The surface this binder covers is mostly helical, with a short stretch of strand along one edge. Aromatic and aliphatic side chains run down its middle, and charged ones gather toward either end. It belongs to a nucleotidyltransferase domain-containing protein from Bacillota.

Target sequence: MNHLLHVDDKLPLLPALFARYPEIVAVFLFGSYGTEYQHPGSDIDLAVYFSRQVSLALEADLLGEICDILRTDRVDLVNLNKAPLPLQFKAVSQGRLIYEADYIATCDYIESLLKQYHDFAIDLAFFYRDYDLALKEAIRENGG

The binder is a 78-residue minibinder with three helices.

Starting sequence: SREERRAELYDPGKSAKAERRRELVYILKDAFADFSSVLEEVMSEPLSDEEAEEKLEQMAEHFEEYMKALRQLEELQQ

Predicted structure:
């Protein structure tokens, strides 16, 4: 069952599907598909940002139609409005934007998400820089 | 809605500003993704002192790119 997926010919068909859902603001393709890390077990990971909450029935319908177009059921559909922040960040930071209905709303979302991770990531970077400088200072003092 | 659709005059500066904002947001996203990728490597692997210094330099470079884009975005939105 574990062969490499090859859906590059079919991915361009998805925007027309997404356009039929007025709730969809943006869709990202993320994960290992199409990267050097793709393996036979890799699924196609899609993350969708909606303009409002949508029902599980809508999500299931959308997933089913995606699977029909891609001719595979090896698709994972992430609802960004409900996903934990780490998963949202992974999808947006690693992902490629494959559909965008409202670029203002998309930009607002990305900016807000990055702001939430901004301070955490900066603190860690400066912590490691300060740790390295403190280690060098301790070595110099100990050697003296 | 009526106020949102009311257009008395087209302003080419507003259209160019919106396109520039879009550019900057995606530059910001990419620079932060690069920074976060290096940070994840540092957090997930034991590193020698030399490897740690190299990763810190990489993070500083990506962070500077991120901050440059962020400053430009903030200036644009004023």
């Amino acid at each position: 069952m574990n062969h490499l997926l090859h859906v590059d010919d079919k991915l361009p068909l998805l925007p027309a599907l997404f356009a039929r859902y007025p709730e969809i603001v943006a869709v990202f393709l993320f994960g290992s598909y199409g990267t050097e890390y793709q393996h036979p077990g890799s699924d196609i990971d899609l993350a969708v940002y909606f303009s409002r909450q949508v029902s599980l029935a809508l999500e299931a319908d959308l997933l089913g139609e995606i699977c029909d177009i891609l001719r595979t059921d090896r698709v994972d559909l992430v609802n960004l409005n409900k996903a934990p922040l780490p998963l949202q960040f992974k999808a947006v930071s690693q992902g490629r934007l494959i559909y965008e209905a409202d670029y203002i709303a998309t930009c607002d979302y990305i900016e807000s998400l990055l702001k939430q991770y901004h301070d955490f990531a900066i603190d860690l970077a400066f912590f490691y820089r300060d740790y390295d400088l403190a280690l060098k200072e301790a070595i110099r003092e100990n050697g003296g | 809605s009526r106020e949102e659709r009311r257009a008395e005059l087209y302003d080419p500066g507003k259209s160019a500003k919106a396109e520039r904002r879009r550019e900057l947001v995606y530059i910001l996203k990419d620079a932060f993704a690069d920074f976060s990728s290096v940070l994840e490597e540092v957090m997930s692997e034991p590193l020698s002192d030399e490897e740690a210094e190299e990763k810190l330099e990489q993070m500083a470079e990506h962070f500077e790119e991120y901050m440059k884009a962020l400053r430009q975005l903030e200036e644009l939105q004023q």

Every structure and outcome here reflects how a prediction model sees the interface, and none comes from a lab measurement. Each step edits the binder and compares the variant with the best design so far, and edits carry forward only when the variant ranks higher.

The first step changes Arg21 to Asn and Leu73 to Gly, and computed binding goes down. In the starting design, Arg21 on the second helix rests against the target's Cys107 and forms salt bridges with Asp108 and Glu111, while Leu73 on the third helix leans on that same glutamate. The variant cannot be placed reliably on the target. Losing a positive charge beside an acidic patch is a plausible cost, but so is putting flexible glycine in a helix.

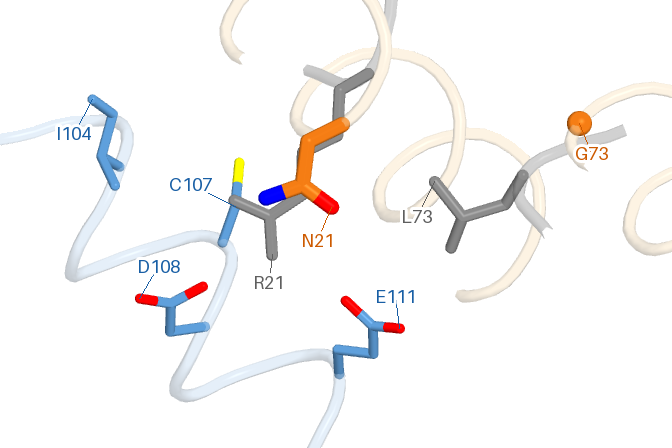
Arg21 to Asn and Leu73 to Gly, laid onto the earlier design's pose, with old side chains gray, new ones orange, and the target's Ile104, Cys107, Asp108 and Glu111 blue. The close-ups each come from a single predicted structure, whose polar contacts are dashed; the text follows the consensus of the predictions, so the two can differ.

Changing Glu53 to Arg leaves predicted binding about the same. On the third helix, the glutamate pairs with the target's Lys136 but also sits near the like-charged Asp132. Reversing the charge might just exchange attraction and repulsion, though the variant's pose is too uncertain to tell.

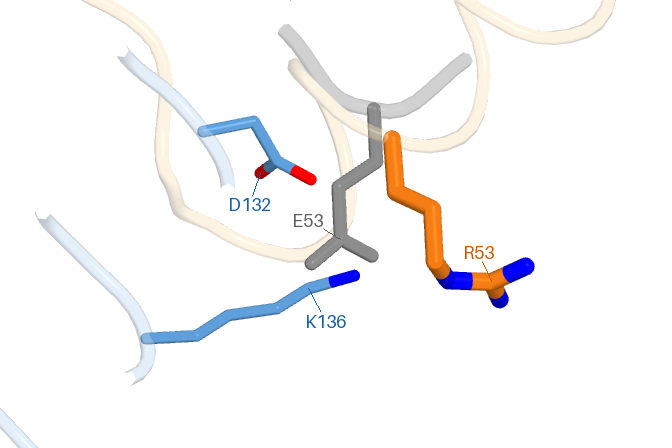
Glu53 to Arg beside the target's Asp132 and Lys136.

Next comes Phe32 to Trp, to which the calculation is indifferent. From the middle of the second helix, phenylalanine reaches the target's Phe89, Leu114, Tyr117, His118 and Ala121. The bulkier tryptophan keeps only Ala121. Contacts shift farther along, where the binder's Phe35 and Leu39 pick up the target's Leu124 and Tyr128, perhaps offsetting the loss.

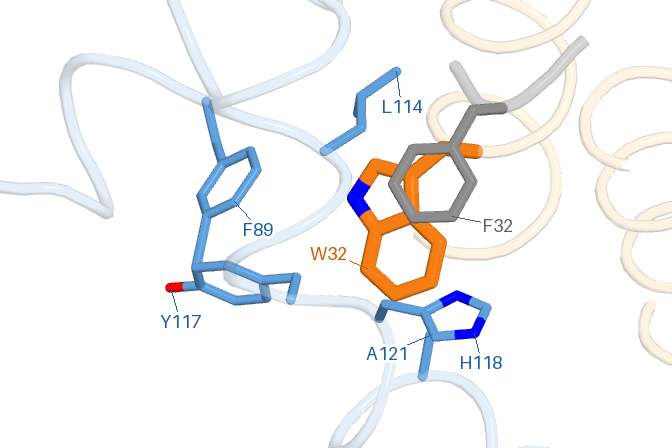
Phe32 to Trp among the target's Phe89, Leu114, Tyr117, His118 and Ala121.

Leu73 to Val also makes little difference to computed binding. The shorter side chain only grazes the target's Glu111, which leucine lay against. That contact therefore seems dispensable, although valine says little about how glycine behaves here.

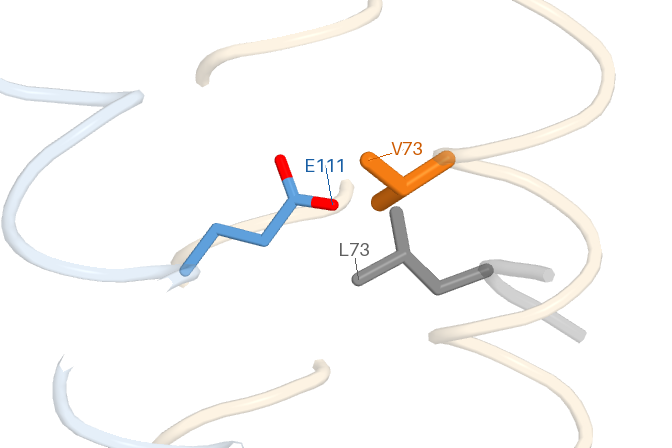
Leu73 to Val next to the target's Glu111.

Changing Phe32 to Leu is predicted to strengthen binding by a wide margin, and the variant becomes the best design so far. Leucine gives up the target's Ala121 but holds Phe89, Leu114, Tyr117 and His118. Elsewhere, the binder's Lys29 reaches the target's Leu114, and its Gln77 gains a hydrogen bond to the target's Glu111, while a few other contacts drop away. A compact aliphatic group may fit this aromatic-lined site more easily than phenylalanine or tryptophan, though the contacts alone do not explain so large a gain.

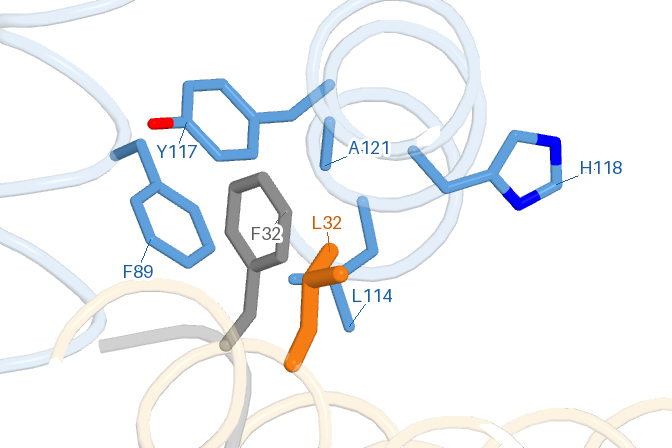
Phe32 to Leu among the target's Phe89, Leu114, Tyr117, His118 and Ala121.

With Asp49 to Glu, on the third helix, predicted binding holds steady. Both acids lie against the target's Lys136, and the longer one adds a salt bridge to Arg140. Surface ion pairs often earn little, since water already solvates both charges well.

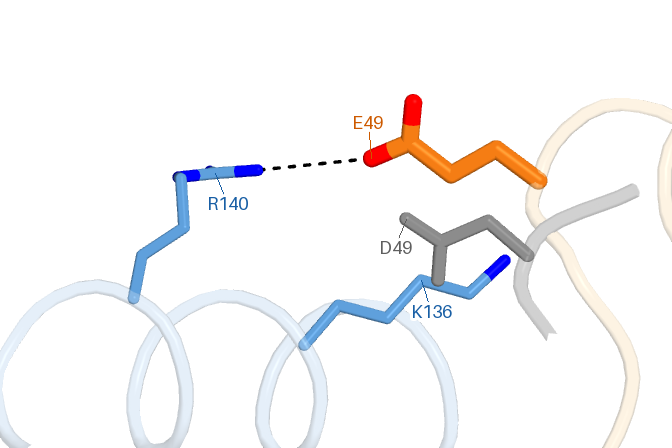
Asp49 to Glu near the target's Lys136 and Arg140.

Pairing Asp49 to Asn with Glu53 to Val is predicted to destabilize the complex. Residue 49 moves from the target's Lys136 to Leu135 and Ile139, and residue 53, which had no lasting contact in the best design so far, now meets Leu135 and Lys136. Meanwhile the binder's Leu32 and Val42 lose the target's His118 and Tyr128. The new contacts at this end may come at the expense of the fit elsewhere.

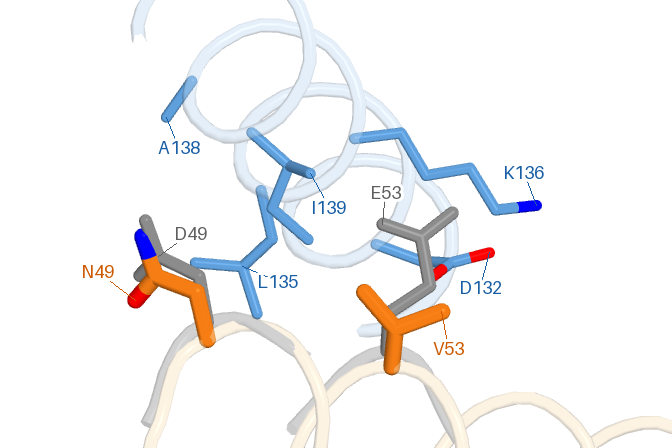
Asp49 to Asn and Glu53 to Val, with the old binder laid onto the new pose, near the target's Leu135, Lys136 and Ile139.

The following step combines Arg22 to Trp with Ala52 to Arg, and computed binding goes down sharply. On the second helix, tryptophan spreads over the target's Tyr103, Thr106, Cys107 and Ile110 but cannot replace arginine's salt bridge to Glu100. On the third, where alanine made scant contact, Arg52 pairs with the target's Asp132 yet approaches its positive Lys136. The lost bridge, the ring's bulk and the new repulsion could each contribute.

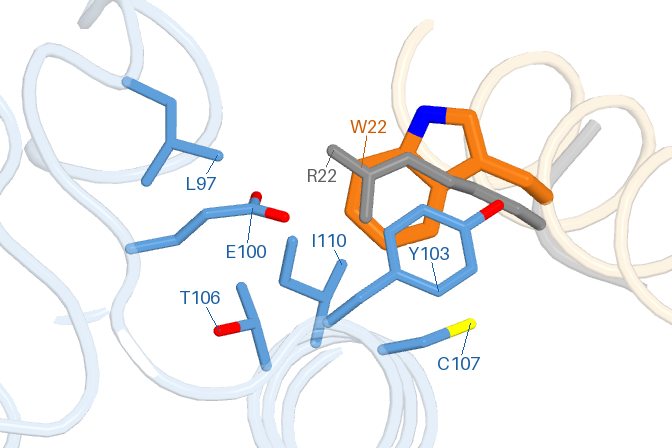
Arg22 to Trp with the target's Glu100, Tyr103, Thr106, Cys107 and Ile110.

Ala18 to Ile together with Val42 to Arg is neither favored nor disfavored by the calculation. The edits lie at opposite ends of the second helix. Isoleucine settles against the target's Tyr103 and Ile104, which alanine only brushed. Arginine keeps valine's contact with the target's Tyr128, hydrogen-bonds to its backbone and pairs with Asp132. Extra contacts at the rim evidently need not improve a design.

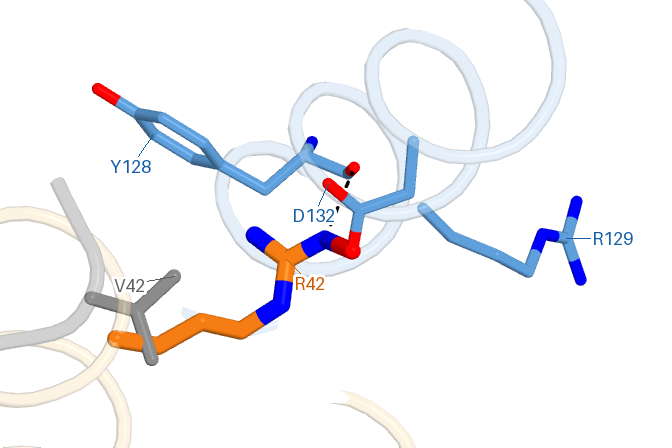
Val42 to Arg beside the target's Tyr128, Arg129 and Asp132.

Changing Pro12 to Met and Met59 to Val is predicted to weaken binding. Residue 12, in a loop, has no stable contact in either form, and residue 59 only skims the target's Ala125, so the contacts offer no explanation. The cost may be internal, since proline stiffens loops and valine suits helices less well than methionine.

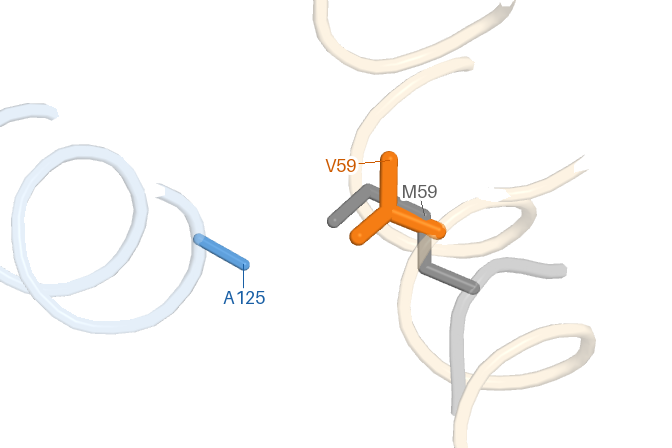
Met59 to Val near the target's Ala125.

Lys29 to Leu with Phe63 to Tyr is predicted to stabilize the complex, and both edits carry forward. On the second helix, lysine lay across the target's Val92, Ser93 and Leu114. Leucine keeps these and adds Phe89 and Ile110, filling a largely nonpolar patch without bringing a charge. On the third helix, tyrosine retains the contact with the target's Ile122 and hydrogen-bonds to His118, while the binder's Tyr66 loses its own bond to that histidine. Either edit, or both, could account for the gain.

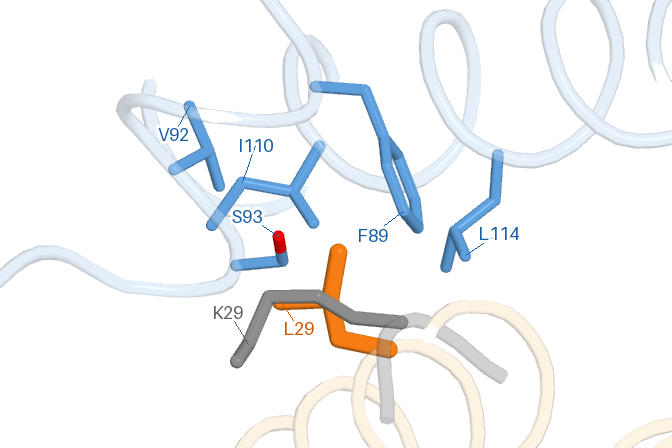
Lys29 to Leu among the target's Phe89, Val92, Ser93, Ile110 and Leu114.

The next step changes Glu19 to Asn and Val25 to Leu, both on the second helix. Computed binding goes up, making this the best design so far. Residue 19 hardly reaches the target's Tyr103 before or after. Leucine keeps valine's contacts with the target's Ile110 and Glu111 and extends to Cys107, and the binder's Tyr26 regains its contact with Ile110. Leucine's reach and preference for helices make an appealing explanation, but neither edit is tested alone.

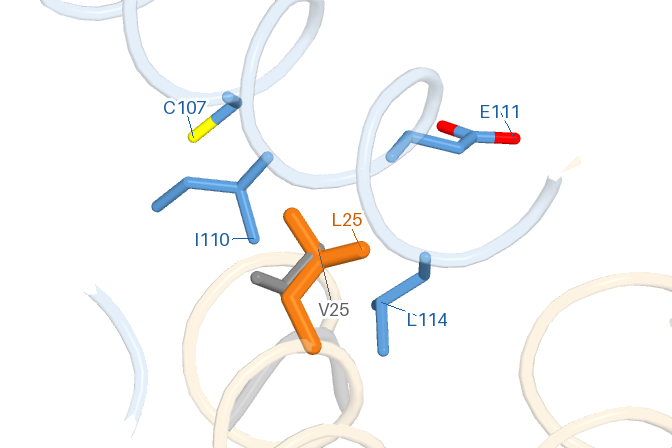
Val25 to Leu with the target's Cys107, Ile110, Glu111 and Leu114.

Glu8 to Ala plus Tyr63 to Glu leaves computed binding level. On the first helix, residue 8 loses only a glancing contact with the target's Arg96. Glutamate at 63 lets go of the target's Ile122 but still hydrogen-bonds to His118, which suggests that a ring is not essential here.

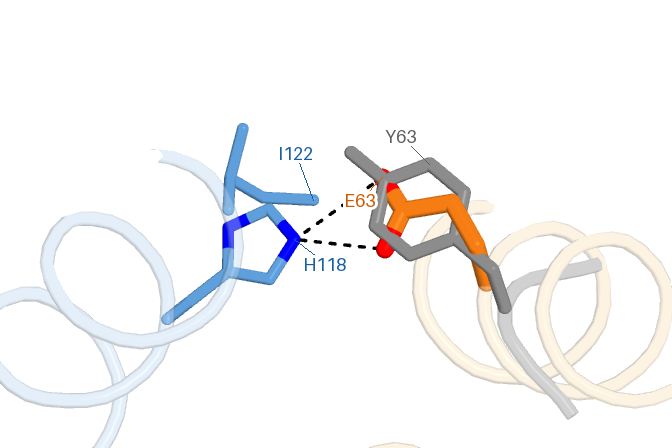
Tyr63 to Glu beside the target's His118 and Ile122.

Making Leu28 to Gln and Pro46 to Glu together has no clear effect on predicted binding. Glutamine rests on the target's Leu114 as leucine did, so this second-helix position appears to accept a polar tip. Residue 46 sits in a loop and has no settled target contact either way.

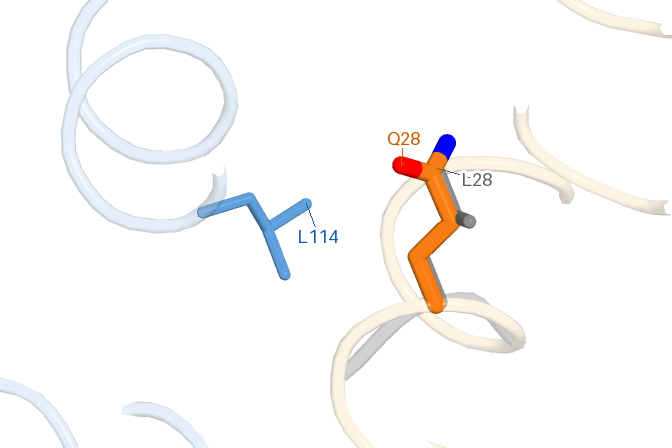
Leu28 to Gln against the target's Leu114.

For Leu39 to Met, the calculation returns a near tie. Methionine keeps the target's Leu124 and Ala125 and also touches Ala121. Either nonpolar side chain seems to cover this patch adequately, and leucine stays.

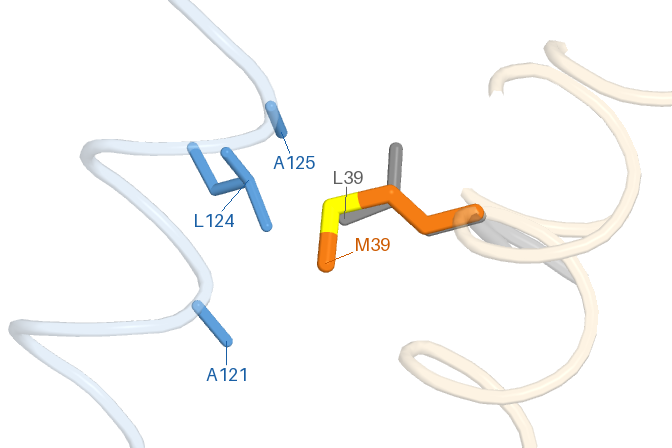
Leu39 to Met with the target's Ala121, Leu124 and Ala125.

Arg5 to Val combined with Leu28 to Pro is disfavored by the calculation. From the first helix, arginine hydrogen-bonds to the target's backbone at Ser93 and Gly95, whereas valine's side chain cannot and leans on Arg96 instead. Proline still touches the target's Leu114, but it lacks the amide hydrogen a helix relies on, and the binder's neighboring Leu29 slips off the target's Ile110. Lost hydrogen bonds and a strained helix are both reasonable suspects.

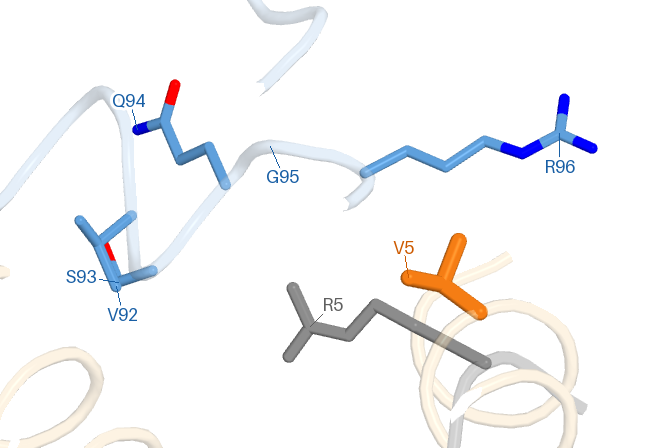
Arg5 to Val along the target's Val92, Ser93, Gln94, Gly95 and Arg96.

After Lys14 to Ala and Val42 to Ile, modelled binding is much as before. Residue 14, in the loop ahead of the second helix, touches the target's Tyr103 even as alanine. Isoleucine meets the target's Tyr128 just as valine did, and its extra carbon finds no new partner.

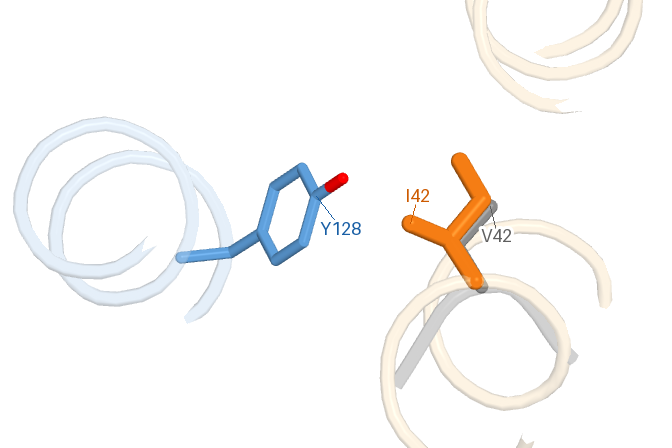
Val42 to Ile against the target's Tyr128.

Changing Leu29 to Val scarcely moves computed binding. Valine falls short of the target's Ile110 but keeps Phe89, Val92, Ser93 and Leu114. A smaller nonpolar group apparently covers enough of the patch, though it does not displace leucine from the best design so far.

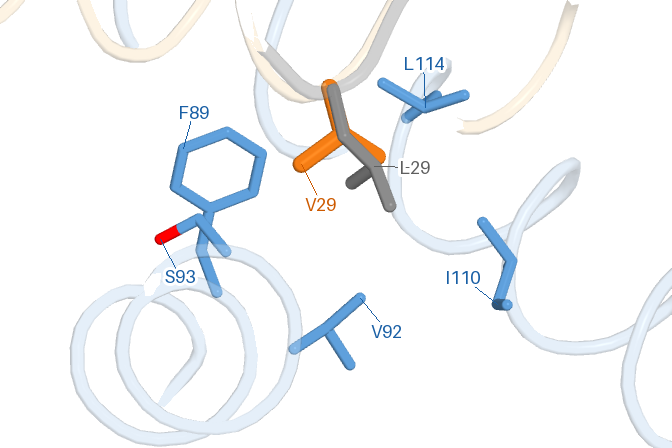
Leu29 to Val among the target's Phe89, Val92, Ser93, Ile110 and Leu114.

Lys14 to Val comes out about even in the calculation. Like lysine and alanine, valine lies against the target's Tyr103, so the contact seems to need neither length nor charge.

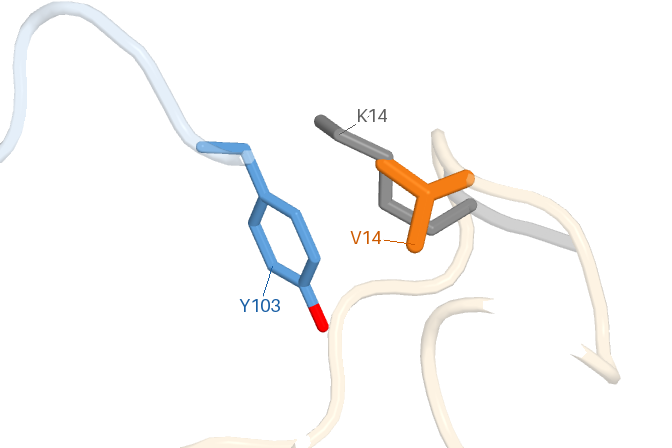
Lys14 to Val next to the target's Tyr103.

The best design overall carries Glu19 to Asn, Val25 to Leu, Lys29 to Leu, Phe32 to Leu and Phe63 to Tyr. It is predicted to bind far better than the start, and its interface is modelled with confidence.

Final sequence: SREERRAELYDPGKSAKANRRRELLYILLDALADFSSVLEEVMSEPLSDEEAEEKLEQMAEHYEEYMKALRQLEELQQ

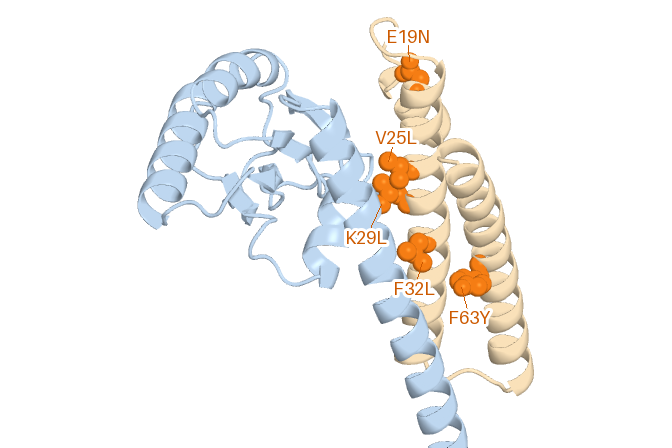
The whole final complex, with the target pale blue, the binder pale orange and the side chains that differ from the start as orange spheres.

Against this target, the predictions favor an unbroken second helix with medium-sized aliphatic side chains at binder positions 25, 29 and 32, facing the patch around the target's Phe89, Ile110 and Leu114. The clearest evidence is at 32, where leucine far outranks phenylalanine and tryptophan brings no gain. Position 29 takes leucine or valine, and position 39 extends the nonpolar stripe with leucine or methionine.

Around that stripe, the favored designs keep polar partners: binder Arg21 for the target's Asp108 and Glu111, Arg22 for its Glu100, and Arg5 for its backbone at Ser93 and Gly95. Tyrosine or glutamate at 63 supplies a hydrogen bond to the target's His118. These preferences are less certain, because each position was edited only alongside another.

Binder positions 14 and 42 tolerate variety, and added salt bridges at the rim bring no predicted benefit. The calculations argue against combinations that remove those arginines, put proline or glycine into a helix, or strip the acids from both 49 and 53. They also counsel care at Pro12 and Met59, which make little contact with the target but may help hold the binder in shape.